The target is the HTH-type transcriptional regulator SarZ from Sulfolobaceae.

Target sequence: MLKNEEKVKVFSNIAKINRAMQRELNKRLDKIGLTYLDFLVLRALTEGQSTMVSLSRRFYVTQSAMTIAIDRLERNGLVKRERDKQDRRVIYVKITDEGIKIFQKAIEVYLQLAEEILNGIDTELIMETINNLEKILEKINSLKD

Starting minibinder: MSEKEKEIKKLVDEAEKILYKSPGDKKARETAKSIFEKAEKILAKSDNVDPELVKRLRYGANFHLAEYIQ

Modelled complex:
Amino acid sequence: MLKNEEKVKVFSNIAKINRAMQRELNKRLDKIGLTYLDFLVLRALTEGQSTMVSLSRRFYVTQSAMTIAIDRLERNGLVKRERDKQDRRVIYVKITDEGIKIFQKAIEVYLQLAEEILNGIDTELIMETINNLEKILEKINSLKD
Amino acid sequence: MSEKEKEIKKLVDEAEKILYKSPGDKKARETAKSIFEKAEKILAKSDNVDPELVKRLRYGANFHLAEYIQ
Repeated sequence: MLKNEEKVKVFSNIAKINRAMQRELNKRLDKIGLTYLDFLVLRALTEGQSTMVSLSRRFYVTQSAMTIAIDRLERNGLVKRERDKQDRRVIYVKITDEGIKIFQKAIEVYLQLAEEILNGIDTELIMETINNLEKILEKINSLKD
Repeated sequence: MSEKEKEIKKLVDEAEKILYKSPGDKKARETAKSIFEKAEKILAKSDNVDPELVKRLRYGANFHLAEYIQ
């Protein structure tokens, strides 16, 4: 039977790892001209075009903050804005070929960071960690409203 | 450019074209991944391939990891 401290530490450690990873990745992405938000936006747009409103809601930022990010990405040729032909108040954002290339470079930055962090940890322990995290996620996703 | 390097470049060019045309399409991503993997097998048996071509191939082959990044 797990102790209450162990129950808390599981989720505390997940949160700490996520925040530390985001902070470190943001620092490294800066060297290729991206913020962490830029990286997530480009990743989302590889799945297809999205509206400004949808992106703002997805990433929990104000529409003004998202506009600043999209302006920067568009100035750098990484995304394009297009107004919807049916409702000109709707603005779609699409990734460009250059945006895809930069996103691929960002994946390389992520992999290099992951390699640095995981180097020296026993491979079998890493595989067990992946499996256990997947089980916890399945449990969370199975919770009813 | 060697014959192996020419073949790698042809495969990378083809896979990138497929991927960049429809990056969100699952079938396009799987097709491009398969072609990149074919190019990787040739690269493993090759010497002195242009480093920029190697980089393009690595970037393309890793694109599927986007699925796991949130």

All structures and binding outcomes here come from computation, not experiment.

## Trial 1: Y20R + R58Y

Binder Y20, on helix 1, lies against target D97, I100 and K101 and hydrogen-bonds to Q104. Binder R58, on helix 3, forms a salt bridge with target E108. Introduced into the starting design, these swaps severely compromise predicted affinity. The variant cannot be placed reliably, and either swap could be responsible.

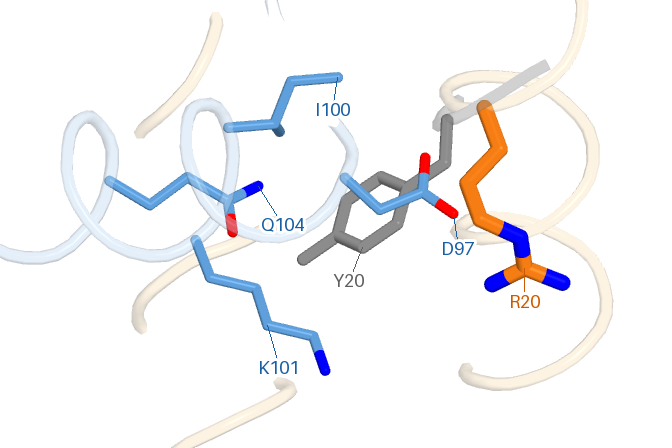
Y20R beside target D97, I100, K101 and Q104, with the old side chain gray, the new one orange and target residues blue. Throughout, dashed lines are the polar contacts of just the one model drawn; only those that persist from model to model count as bonds in the text.

## Trial 2: F63T + A66F

On helix 3, F63 nestles among target T46, F103 and Q104, while binder A66 touches target F103 and makes a backbone hydrogen bond to R43. Modelled affinity decreases sharply from the start. No convincing complex forms; I suspect threonine leaves a gap, phenylalanine crowds a tight spot, or both.

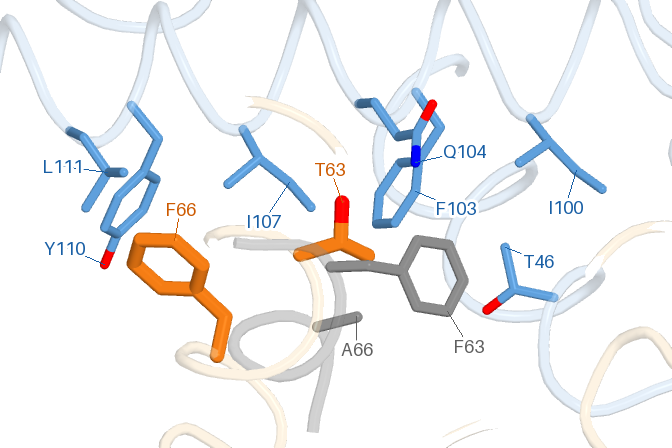
F63T + A66F laid onto the earlier pose, near target T46, F103, Q104 and I107.

## Trial 3: L65D + A66F

These helix 3 neighbours, L65 and A66, meet target L111 and F103 respectively. The variant is predicted to perform far worse than the start. Its placement is uncertain, but a carboxylate beside leucine could be costly, as could the added ring.

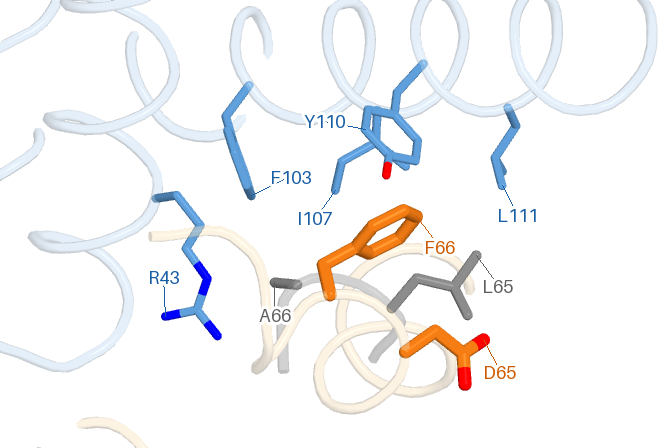
L65D + A66F with target R43, F103, I107, Y110 and L111.

## Trial 4: Y20S + P23I

Binder Y20 and loop residue P23 both touch target I100, with the tyrosine also reaching D97, K101 and Q104. My read on the prediction: probably no real difference, so the starting design stays. Serine only grazes target D97 and I100, while isoleucine contacts T46, I95 and I100. The added packing may offset the lost ring.

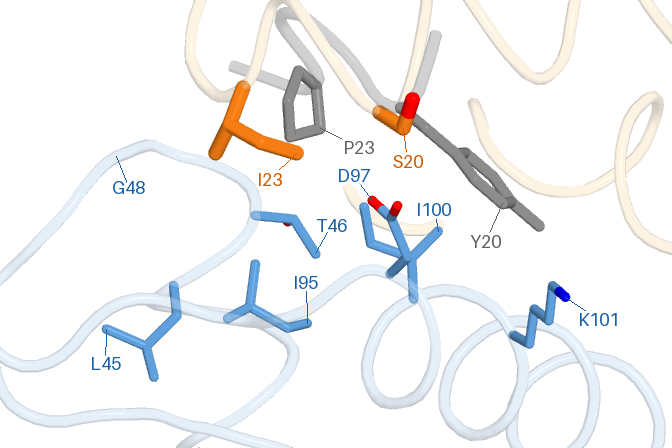
Y20S + P23I near target T46, I95, D97 and I100.

## Trial 5: R58K + F63N

Lysine retains the positive charge facing target E108, and asparagine replaces the ring against target T46, F103 and Q104. Together they give a much weaker computed affinity. No dependable pose emerges. Losing aromatic packing seems the likelier cause, though neither swap is tested alone.

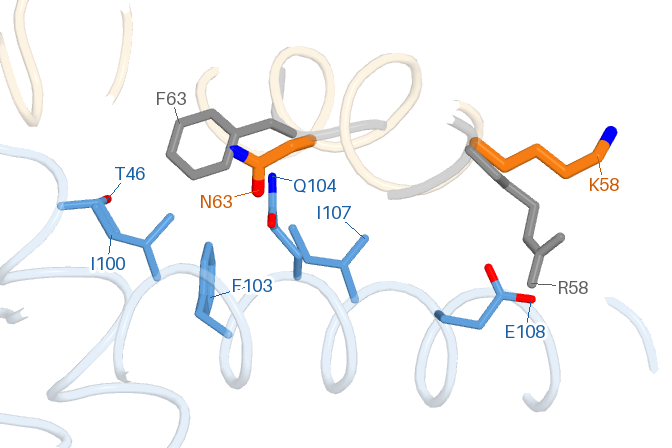
R58K + F63N laid onto the earlier pose, near target T46, F103, Q104 and E108.

## Trial 6: P23W + G24R

In the binder's loop, P23 touches target I100, and G24 hydrogen-bonds backbone to backbone with target T46. Following these swaps, predicted affinity decreases relative to the start. The docking is unresolved; perhaps the loop's shape depends on its glycine, or the new side chains are too bulky.

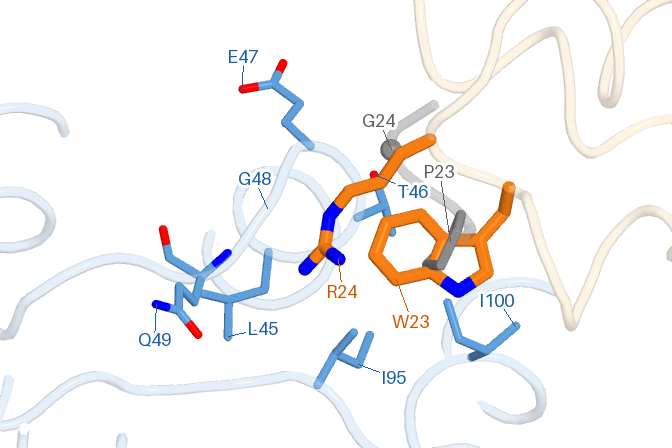
P23W + G24R beside target T46, E47, I95 and I100.

## Trial 7: Y20S + Y59G

Two tyrosines go: Y20, which spans target D97, I100, K101 and Q104, and helix 3's Y59, which covers target Q104, K105 and E108. This variant is expected to perform worse than the start. It has no settled position, and removing both rings may simply give up too much surface.

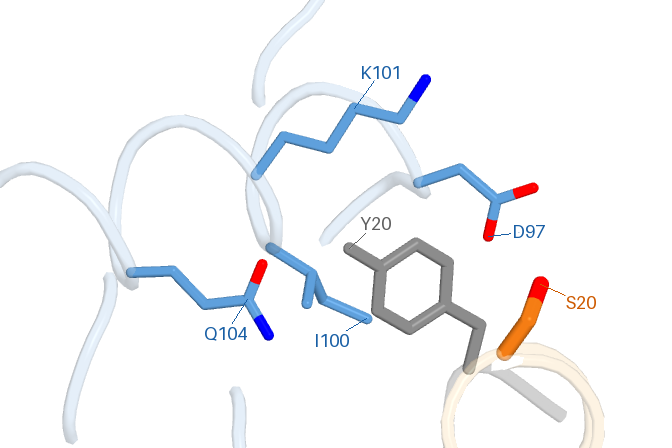
Y20S with target D97, I100, K101 and Q104.

## Trial 8: Y59I + F63Y

A branched side chain replaces the tyrosine over target Q104, K105 and E108, and the ring facing target F103 gains a hydroxyl. I read the model as showing a probable loss in affinity. The geometry is unclear, although burying an unpaired hydroxyl could contribute.

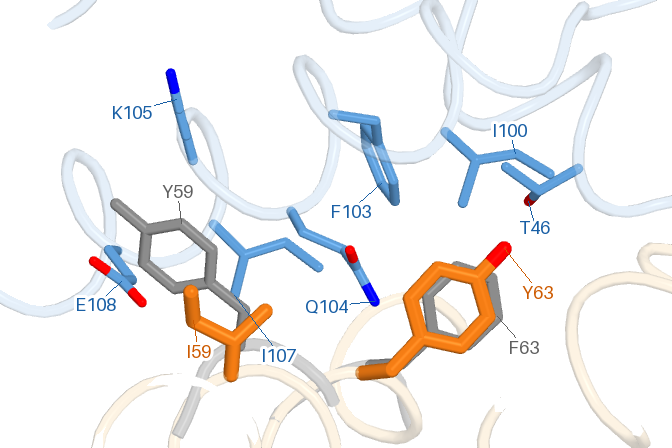
Y59I + F63Y near target F103, Q104, K105 and E108.

## Trial 9: R58Y + L65H

On helix 3, R58 pairs with target E108, and L65 leans on target L111. Put into the binder, these swaps leave predicted affinity badly compromised. With no trustworthy pose, I cannot separate losing the charge from making a hydrophobic contact more polar.

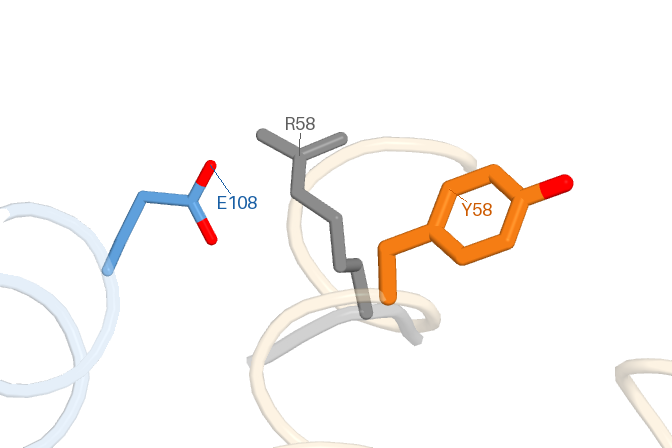
R58Y laid onto the earlier pose, beside target E108.

## Trial 10: R58E + F63W

The charge facing target E108 is reversed, and the ring against target T46, F103 and Q104 is enlarged. With the start as reference, computed affinity decreases. The complex is poorly defined; charge repulsion and crowding are both plausible.

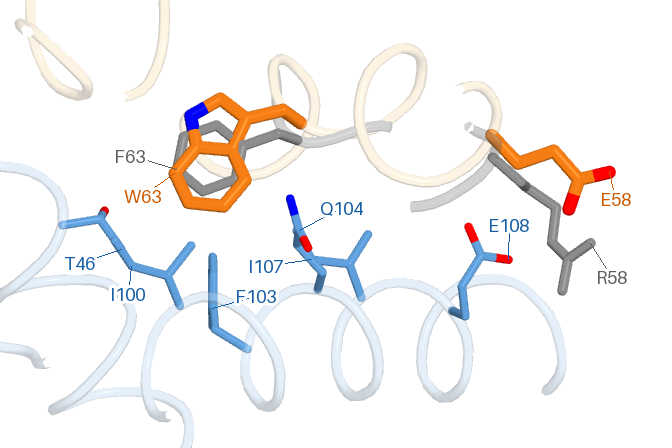
R58E + F63W with target T46, F103, Q104 and E108.

## Trial 11: G24L + N62Y

Loop residue G24 bonds to the backbone of target T46, and helix 3's N62 rests on target L111. In the model, this variant performs far worse than the start. No clear binding mode remains. Both variants replacing G24 lose ground, which suggests glycine matters, but each carries a second swap.

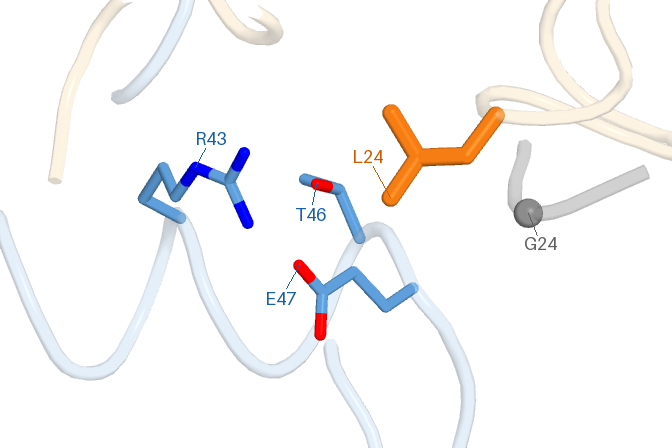
G24L near target R43, T46 and E47.

## Trial 12: K55L + Y59G

On helix 3, K55 has no lasting target contact, while Y59, a turn along, covers target Q104, K105 and E108. My read on this pair: probably a large gain in predicted affinity. It becomes the best design so far.

L55 now packs against target K105 and E108, and G59 only brushes the surface. Binder E16 gains packing and a hydrogen bond with target Q104, and binder P23 reaches target T46, although R58 loses its salt bridge. Removing the ring may let the binder reseat while leucine supplies replacement packing. Y59G also appears in trial 7's predicted loss, so context seems to matter.

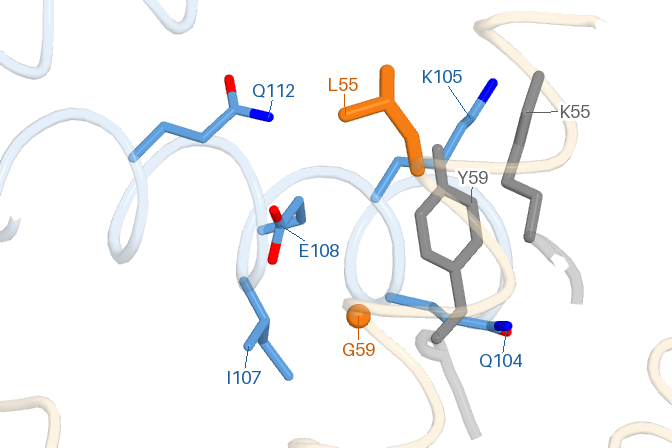
K55L + Y59G beside target Q104, K105, I107 and E108.

## Trial 13: G59L + A66W

Two small helix 3 residues grow: G59, which skims target Q104, I107 and E108, and A66, which meets target F103. Introduced into the best design so far, they give a far weaker modelled affinity. The binder finds no reliable seat, possibly because one or both sites lack room.

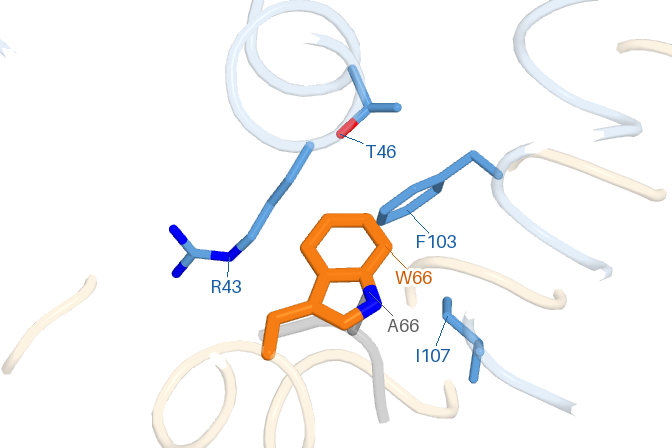
A66W with target R43, T46, F103 and I107.

## Trial 14: K41A + L55E

Helix 2's K41 makes no consistent contact, whereas L55 lies on target K105 and E108. Predicted affinity decreases against the best design so far. A41 stays uninvolved, and E55 scarcely reaches target K105. Binder E16 loses its hold on target Q104, and binder E52 its salt bridge to target K105. That points to leucine's packing serving better here than a nominally complementary charge.

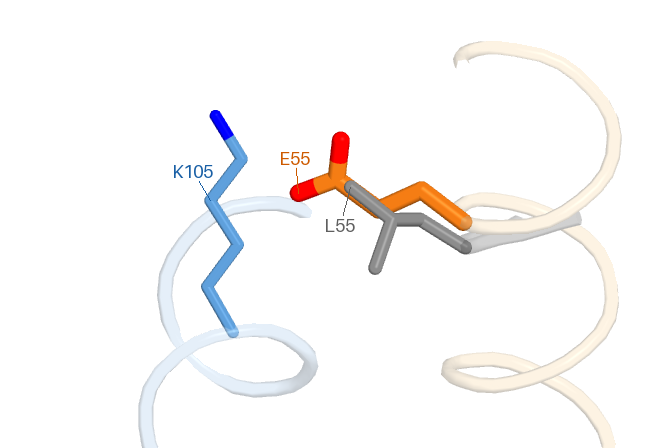
L55E beside target K105, with the old binder laid onto the new pose.

## Trial 15: E52D + E67K

At opposite ends of helix 3, E52 packs and forms a salt bridge with target K105, while E67 grazes target R43. The variant is predicted to perform better than the best design so far, and both swaps carry forward. D52 keeps the salt bridge without the packing, and K67 has no stable partner. These contacts do not explain the gain.

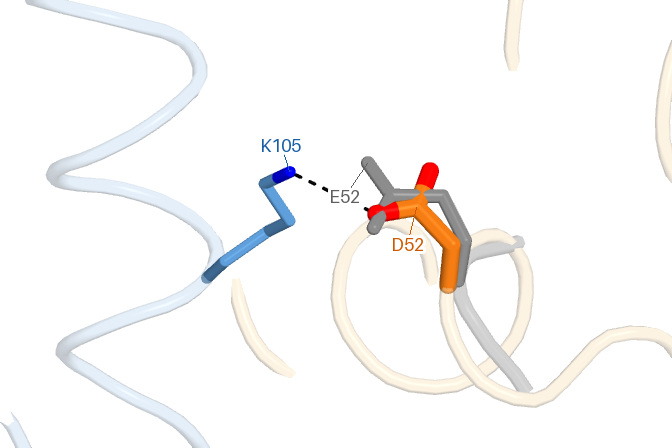
E52D beside target K105.

## Trial 16: P23N + F36G

Loop residue P23 sits on target T46 and I100, and helix 2's F36 just reaches target Q104. My read on the computation: probably a large loss in affinity. N23 merely skims target T46, E47 and G48, and G36 makes no lasting contact. Binder E16 and Y20 shift their packing, and both lose their hydrogen bonds to target Q104. Lost proline packing or a glycine-weakened helix could be responsible.

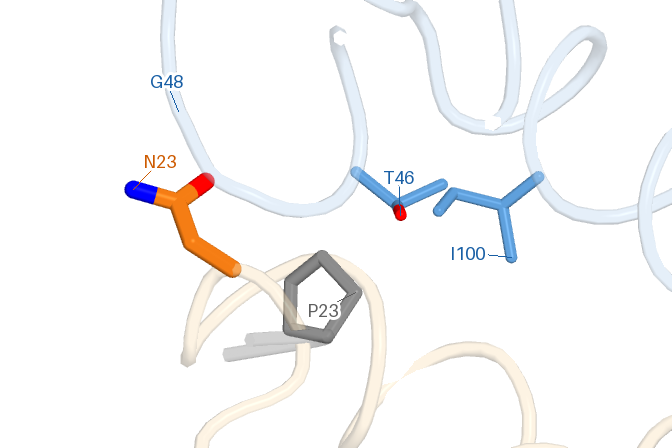
P23N near target T46, G48 and I100.

## Trial 17: R56D + G60S

Helix 3's R56 contacts target K105 and makes a backbone hydrogen bond to Q104, but sits near the like-charged K101. Binder G60 lightly touches target Q104. The swaps leave expected affinity severely compromised. No pose is convincing; lost arginine packing or crowding at position 60 may outweigh any relief of repulsion.

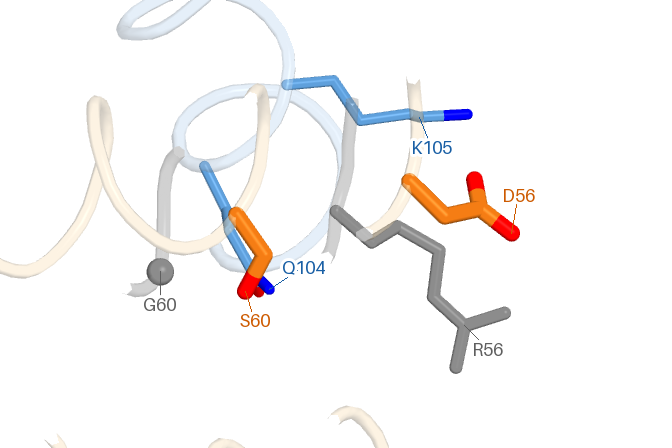
R56D + G60S laid onto the earlier pose, beside target Q104 and K105.

## What SarZ wants from a binder

The overall best comes from trial 15. It carries E52D + K55L + Y59G + E67K and is predicted to bind far better than the start, with a confidently modelled interface.

Final sequence: MSEKEKEIKKLVDEAEKILYKSPGDKKARETAKSIFEKAEKILAKSDNVDPDLVLRLRGGANFHLAKYIQ

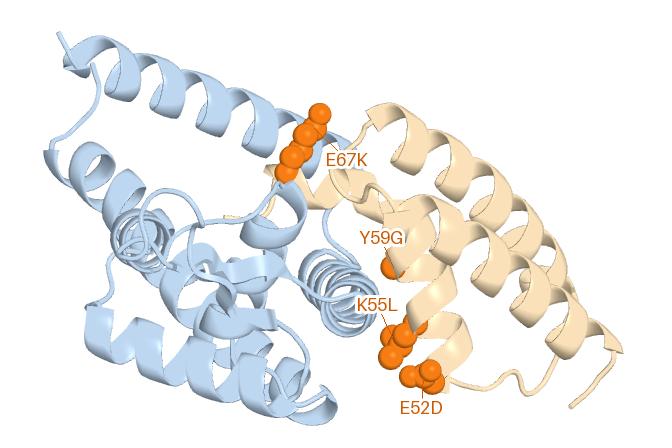
The final complex, with the target pale blue, the binder pale orange and side chains that differ from the start as orange spheres.

The predictions favor a phenylalanine at binder position 63, seated among target T46, I100, F103, Q104 and I107. Nearby, a small A66 meets target F103, N62 meets target L111, and I69 meets target F39 and Y110. Binder E16 and Y20 hydrogen-bond to target Q104, while binder G24, I69 and Q70 add backbone hydrogen bonds to target T46, R43 and Y36 respectively. Around target K105, the models prefer leucine at binder position 55 paired with glycine at 59, with an acid at 52 and arginine retained at 56.

They disfavor variants that replace F63 or G24, put large aromatics at 66, or place acids at 55, 56 or 65. Since every swap is tested with a partner, these preferences for single positions remain inferences.